A nanobody against a Nitrospirota response regulator

The target is a response regulator from Nitrospirota, possibly one domain of it: MKKILIADDEVPIRLLIHSTLESEEYHIIESENGPDTVAKCLEERPDLLILDLMMPGISGEEVCKKVRSDLRTKAIPIIILTGRGKLSENEAKSFDANVYLTKPFSPLELLDCVSKILTRKK

Our starting nanobody, numbered sequentially along its chain like the target, is: QVQLQESGGGLVQAGGSLRLSCAASGNTFSIFLMGWYRQAPGKERELVASILSLGTTYYADSVKGRFTISRDNAKNTVYLQMNSLKPEDTAVYYCAALSLDRLPVRISPLGDFNYWGQGTQVTVSS

Structure prediction before any mutation:
Amino acid sequence: MKKILIADDEVPIRLLIHSTLESEEYHIIESENGPDTVAKCLEERPDLLILDLMMPGISGEEVCKKVRSDLRTKAIPIIILTGRGKLSENEAKSFDANVYLTKPFSPLELLDCVSKILTRKK
Amino acid sequence: QVQLQESGGGLVQAGGSLRLSCAASGNTFSIFLMGWYRQAPGKERELVASILSLGTTYYADSVKGRFTISRDNAKNTVYLQMNSLKPEDTAVYYCAALSLDRLPVRISPLGDFNYWGQGTQVTVSS
């Protein structure tokens, strides 16, 4: 069973993502702020982090940096959710995330993306 | 790696139809999005149509209602059915794919493709 951490401070978005990914194959963990997200990455060691950049506390950029800097969490795949036009190509390269998904996105597109990332061979 | 091979181009009279095919090989499981671009002489390459692995489609305004993109997952092949062709559709058509085997990637509604085919010529005569 794969463990997925959803980090987004907007309740409707977290509920949409949670219901989309709900399955017998996935265990969903939620966070609504940056510091809690970092703590849960260390504590729960998820197989995937779905991260919104706009959360209270530390930014999603800082969350990425913290996750990538610790040997225990640096290999966790990260999907960043971003608004249309909110992230330039240069900014995206600086985050060291794996996938940048532009809102709005369809539930089925997210599900397919998650499946492909979790089954990817290194 | 993903390799893309186009076929089906050619010469056709205005009002006619043509079907392009793009066969994908290699690490095809990781393909998230496939599409067709075209480039007319002296013009920039433009997205014509795209399709996600689950079937959701996008079309450029200039081809809506005339072109249909579809896929056959068993053959790892994407098709572009082009009907009611106009001389303005004359271009080299390129197959493209966004695959998650090469990270990082940026996924957007219009695609951000990281693999390309060699192109196939479509010529529409009046």

All the structures and effects we discuss are computed predictions, not measurements.

1. We begin with phenylalanine in place of the binder's Leu52, a CDR2 residue resting against the target's Glu109. We examine binding to the target, and the predicted result is a gain over the starting design. Phe52 touches the same glutamate, perhaps covering its carbon stem more fully with a flat ring. This mutant becomes the parent sequence, our best design so far.

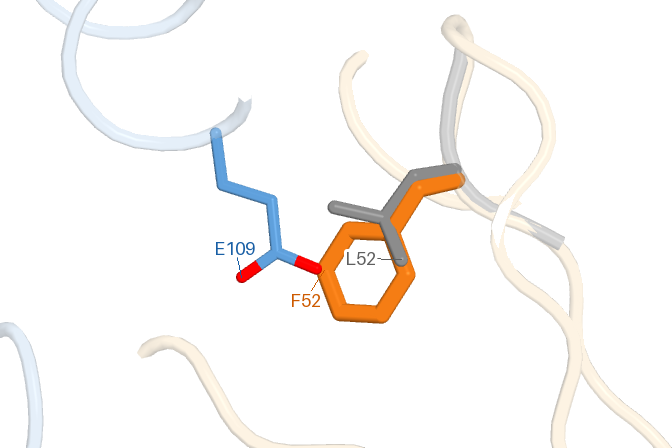
Phenylalanine in place of Leu52 beside target Glu109, with the old side chain gray, the new one orange and target residues blue. Here and below, any dashes link polar atoms that lie close in one sampled model; some don't hold up in repeat predictions, and the text doesn't count them.

2. Now take phenylalanine in place of Val105, in CDR3. The valine touches the target's Val99, and its backbone hydrogen-bonds to those of target Asn98 and Tyr100. The replacement may render the binder far less potent at binding than the parent sequence. No reliable complex emerges. Valine suits an extended backbone, and a bulky ring may not fit where the chains pair so closely.

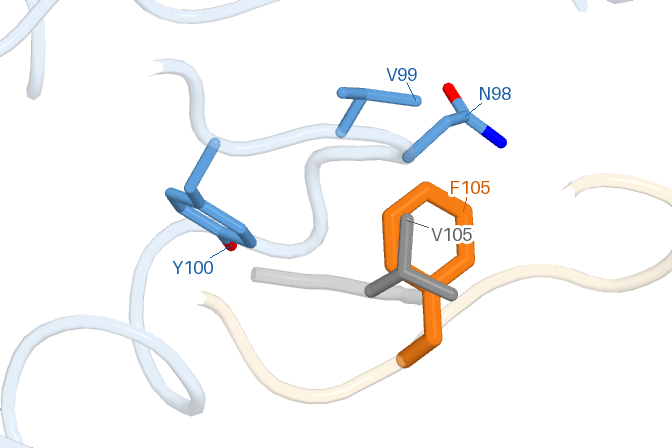
Phenylalanine in place of Val105, overlaid on the parent pose near target Asn98, Val99 and Tyr100.

3. This mutant has tyrosine in place of both Phe29 and Phe32 in CDR1, and methionine in place of Ile107 in CDR3. On the target, Phe29 meets Lys116; Phe32 covers Glu109, Asp112 and Cys113; and Ile107 touches Val99 and Leu101 while pairing backbones with Tyr100. The mutant is predicted to associate far less readily than the parent sequence. Its placement is uncertain, and we cannot assign the loss to any one replacement.

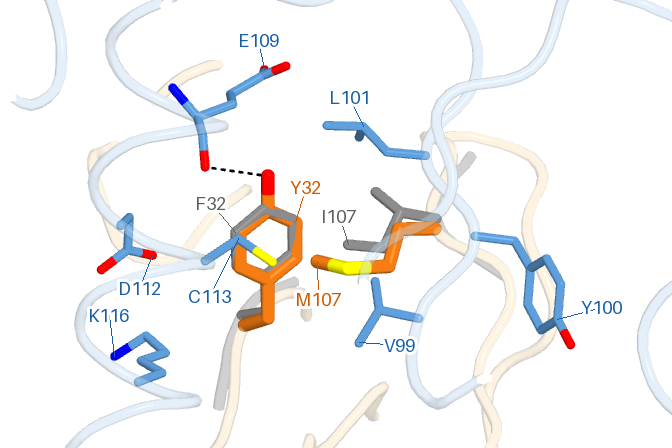
Methionine in place of Ile107 and tyrosine in place of Phe32, with target residues including Val99, Leu101, Glu109 and Cys113.

4. Consider lysine in place of Ser53, methionine in place of Pro104 and serine in place of Val105. Ser53 hydrogen-bonds to the target's Asp112, Pro104 leans on its Asn98, and Val105 pairs with its strand. What these replacements do, basically, is sharply reduce predicted binding. The model finds no convincing arrangement. Losing proline and valine could loosen CDR3, though the lysine might equally be responsible.

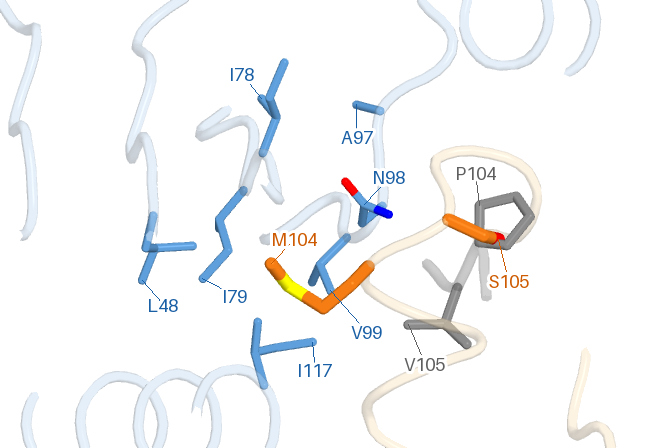
Methionine in place of Pro104 and serine in place of Val105, overlaid on the parent pose near target Ala97, Asn98 and Val99.

5. Next comes tyrosine in place of Leu103, which in CDR3 contacts the target's Asn98, Ile117 and Arg120. Here the computed binding is about level with the parent sequence. Tyr103 lies against target Asn98 and Val99, while binder Leu100 loses target Ile117 and binder Arg106 loses target Tyr100. The gains and losses may cancel, and we keep the parent.

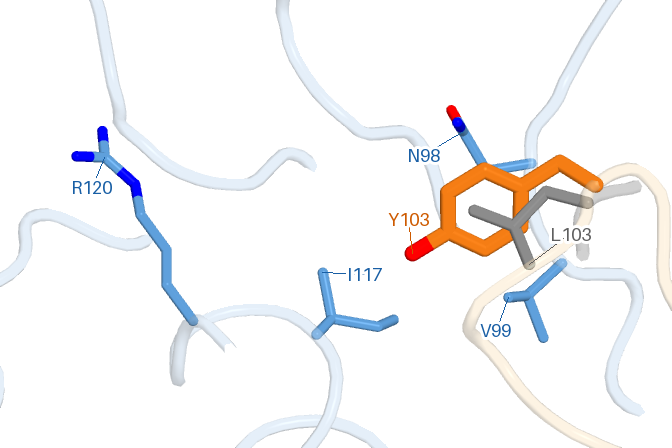
Tyrosine in place of Leu103, with target Asn98, Val99, Ile117 and Arg120.

6. We try leucine in place of Ile107, the residue that sits on the target's Val99 and Leu101 and bonds to its Tyr100 backbone. This may leave the binder less potent at binding than the parent sequence. The model cannot place it with confidence. Both residues are equally large, but isoleucine branches nearer the backbone, which probably suits strand pairing better.

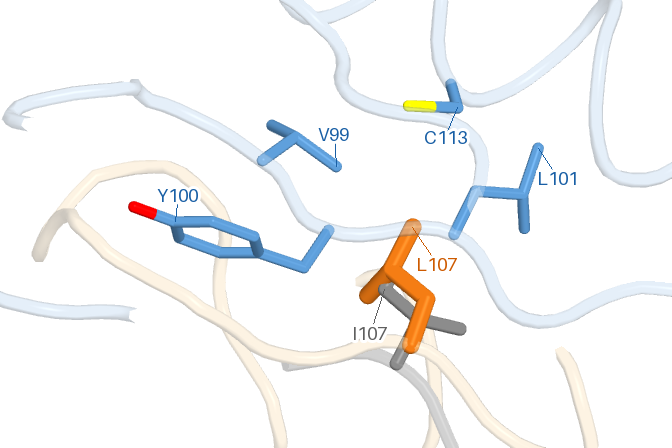
Leucine in place of Ile107, with target Val99, Tyr100, Leu101 and Cys113.

7. Here we have proline in place of Leu100, in CDR3. The leucine nestles against the target's Cys113, Lys116 and Ile117, and its backbone bonds to target Arg120. Predicted association falls far below that of the parent sequence, with no dependable pose. Proline has less reach and restricts the backbone, so it may both uncover this patch and bend the loop.

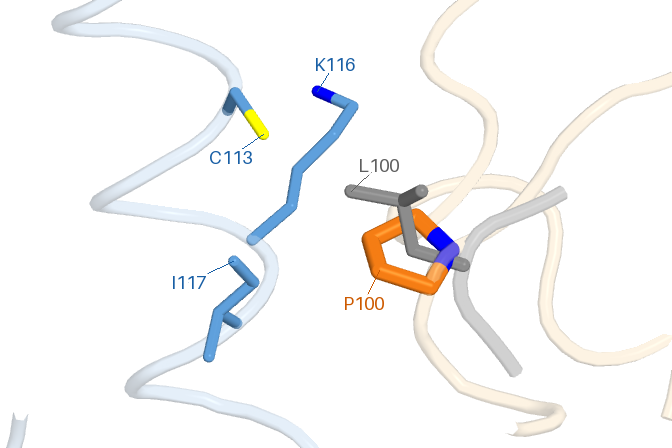
Proline in place of Leu100, with target Cys113, Lys116 and Ile117.

8. Now we combine valine in place of Phe29, isoleucine in place of Phe32 and leucine in place of Phe52. These rings cover the target's Lys116, Glu109, Asp112 and Cys113. The effect, basically, is a large drop in predicted binding, and the complex is poorly defined. Leu52 undoes our earlier gain, but the starting design tolerates it, so the CDR1 replacements probably contribute.

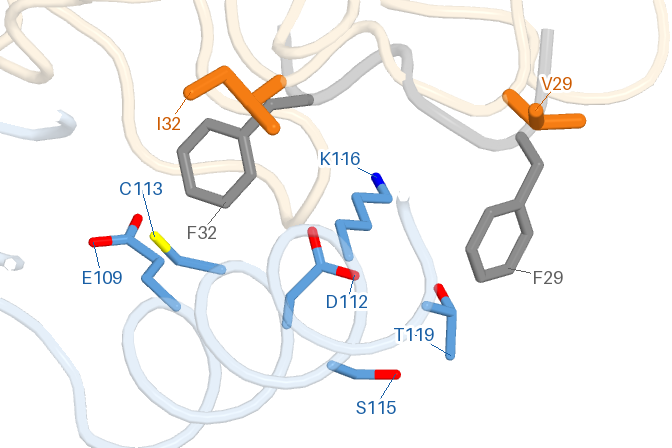
Isoleucine in place of Phe32 and valine in place of Phe29, with target residues including Glu109, Asp112, Cys113 and Lys116.

9. This mutant pairs leucine in place of Phe32 with tyrosine in place of Leu103. The former residue touches the target's Glu109, Asp112 and Cys113, the latter its Asn98, Ile117 and Arg120. The predicted result for binding is a gain over the parent sequence. Leu32 meets target Asp112, Cys113 and Lys116, Tyr103 hydrogen-bonds to target Arg120, and binder Ile107 reaches target Cys113. Since Tyr103 alone is neutral, the smaller Leu32 may let both loops settle differently. We carry both replacements forward.

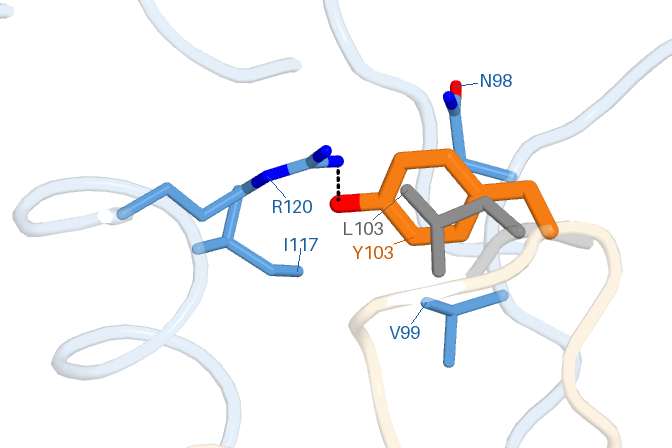
Tyrosine in place of Leu103 in the double mutant, with target Asn98, Val99, Ile117 and Arg120.

10. Take proline in place of Leu32, threonine in place of Leu54 and alanine in place of Thr56. On the target, Leu32 contacts Asp112, Cys113 and Lys116, Leu54 contacts Leu108 and Asp112, and Thr56 just grazes Glu109. Together these may make the binder much less potent at binding than the parent sequence. No trustworthy pose appears. All three side chains shrink, plausibly leaving the target's helix poorly covered.

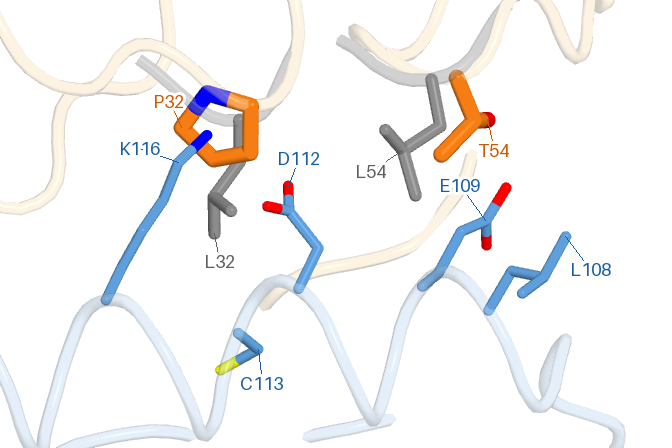
Threonine in place of Leu54 and proline in place of Leu32, overlaid on the parent pose near target Leu108, Asp112, Cys113 and Lys116.

11. What about tyrosine in place of Leu32, beside the target's Asp112, Cys113 and Lys116? The mutant is expected to associate far less readily than the parent sequence. Yet Tyr32 keeps those neighbors and adds a hydrogen bond to the backbone of target Glu109. Across the interface, binder Tyr103 loses its bond to target Arg120. The larger residue may shift the binder, though the contacts hardly explain so large a loss.

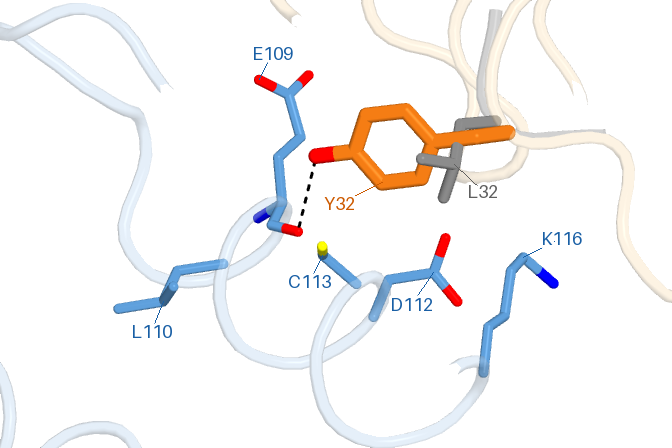
Tyrosine in place of Leu32, with target Glu109, Leu110, Asp112, Cys113 and Lys116.

12. We turn to methionine in place of Leu54, which in CDR2 rests on the target's Leu108 and Asp112. What this does, basically, is boost predicted binding. Met54 keeps both contacts and adds target Glu109; binder Leu100 regains target Ile117, although Leu32 leaves target Asp112. A longer, flexible side chain probably follows the helix surface better. This is our new parent sequence.

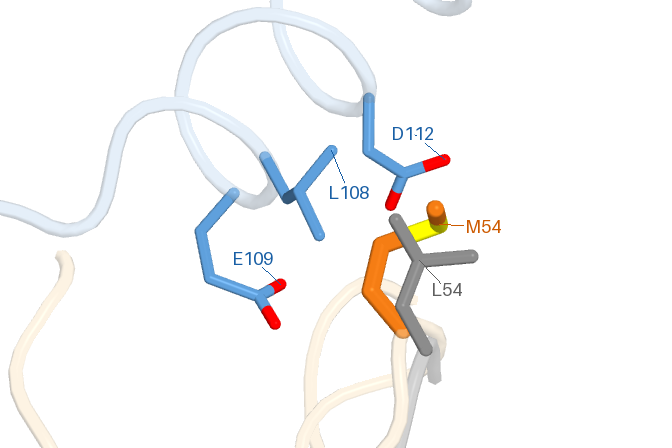
Methionine in place of Leu54, with target Leu108, Glu109 and Asp112.

13. Next is tryptophan in place of Phe52, the ring against the target's Glu109. For binding, the computed result is a loss relative to the parent sequence. Trp52 still touches only that glutamate. Elsewhere, binder Ile107 gains a backbone bond to target Thr102, and Tyr103 loses target Val99. Phenylalanine may already fill the useful space here.

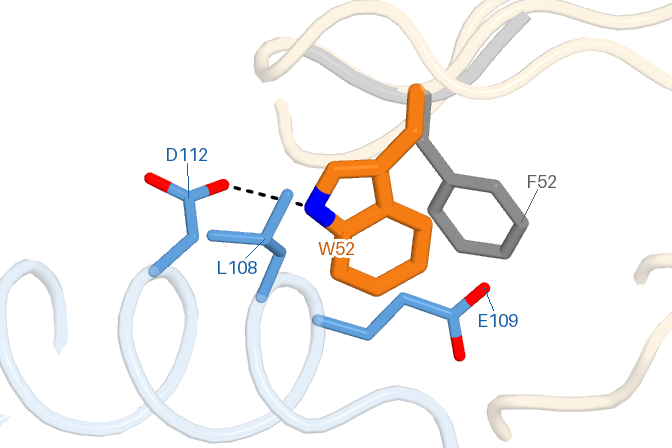
Tryptophan in place of Phe52, with target Leu108, Glu109 and Asp112.

14. Consider glutamate in place of Gly55, a CDR2 residue with no lasting target contact. This may render the binder less potent at binding than the parent sequence. Glu55 finds no partner either. Binder Ser53 loses a hydrogen bond to target Lys116 and Leu100 loses target Ile117, while Arg106 gains a bond to the target's Leu87 backbone. Perhaps the loop needs glycine's flexibility, or the acidic helix disfavors another negative charge.

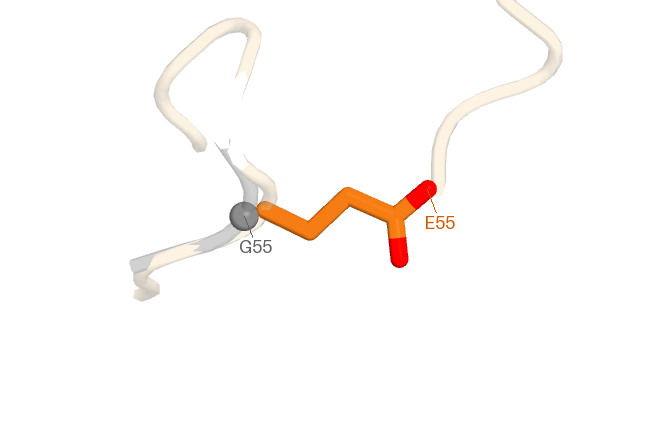
Glutamate in place of Gly55, with no target residue close enough to be drawn.

15. Here are leucine in place of Ile31 and alanine in place of Pro104. The Ile31 backbone hydrogen-bonds to the target's Lys116, and Pro104 now lies on its Tyr100. The mutant is predicted to associate much less readily than the parent sequence, and its position is unresolved. Proline may hold CDR3 in shape, but we cannot separate the two replacements.

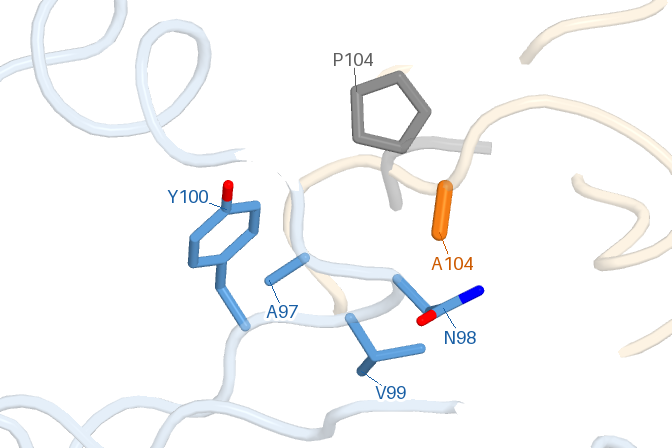
Alanine in place of Pro104, with target Ala97, Asn98, Val99 and Tyr100.

16. Now take phenylalanine in place of Ser30, serine in place of Leu33 and arginine in place of Leu110. Ser30, in CDR1, only brushes the target's Lys116, and neither leucine makes steady contact. Basically, the combination strengthens predicted binding. Phe30 lies against target Lys116 and Arg120, and the binder's Leu100 backbone bonds to that arginine; Ser33 and Arg110 make no steady contact. A ring suits such long, positively charged side chains, though its contribution is not isolated. All three enter the parent sequence.

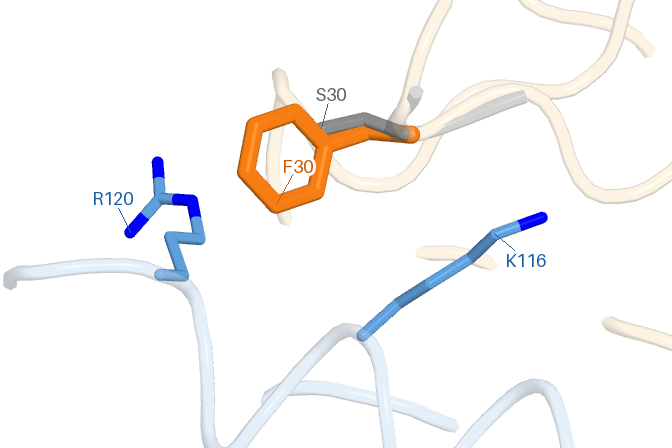
Phenylalanine in place of Ser30, with target Lys116 and Arg120.

17. We look at asparagine in place of Ser53, which hydrogen-bonds to the target's Asp112. Predicted binding is on a par with the parent sequence. Asn53 makes the same bond, although the binder's Ile31 backbone loses its bond to target Lys116. Either small hydrogen-bond donor seems to serve, and we retain serine.

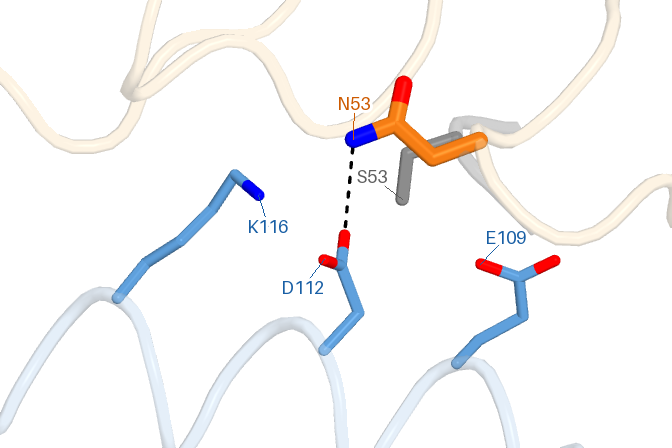
Asparagine in place of Ser53, with target Glu109, Asp112 and Lys116.

18. Take threonine in place of Leu32, which now touches the target's Cys113. This may leave the binder about as potent at binding as the parent sequence. Thr32 touches target Lys116 instead. Binder Tyr103 regains target Val99, while Ile31 loses its bond to target Lys116 and Leu100 loses target Ile117. The site apparently tolerates a smaller residue without benefit, so leucine stays.

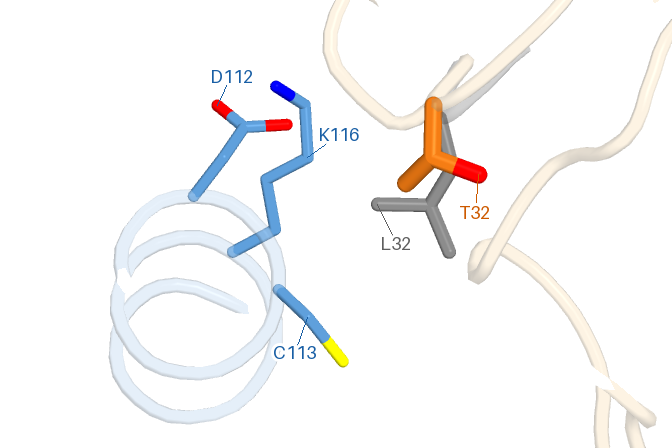
Threonine in place of Leu32, with target Asp112, Cys113 and Lys116.

The best design is mutant 16, carrying Phe30, Leu32, Ser33, Phe52, Met54, Tyr103 and Arg110. Its modelled interface is confident, and it is predicted to bind far better than the starting design.

Its sequence is: QVQLQESGGGLVQAGGSLRLSCAASGNTFFILSMGWYRQAPGKERELVASIFSMGTTYYADSVKGRFTISRDNAKNTVYLQMNSLKPEDTAVYYCAALSLDRYPVRISPRGDFNYWGQGTQVTVSS

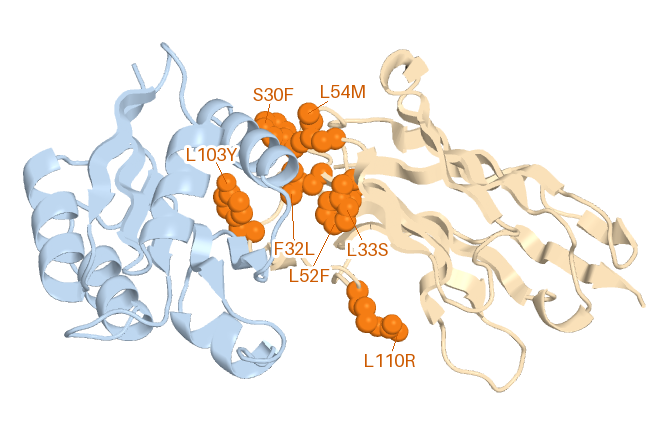
The whole final complex, with the target pale blue, the binder pale orange and side chains that differ from the start as orange spheres.

So what does this target want? The predictions favor a binder that grips a strand edge and a helix together. Along the target's Asn98 to Thr102, they favor backbone pairing through the binder's Val105 and Ile107, both branched close to the backbone, with Pro104 just before them. Over the target's Cys113 and Ile117, they favor the nonpolar side chain of binder Leu100, with a modest residue such as leucine at binder position 32.

At the acidic end of the helix, they favor binder Phe52 against target Glu109, a flexible Met54 reaching target Leu108, and serine or asparagine at position 53 to bond with target Asp112. At the basic end, around target Lys116 and Arg120, the preferred design presents the rings of Phe29, Phe30 and Tyr103, although none is shown to help on its own.

The predictions argue against tyrosine at binder position 32, tryptophan at 52, glutamate at 55, proline at 100, phenylalanine at 105 and even leucine at 107. They favor a close fit that preserves the backbone pairing over extra bulk or extra contacts.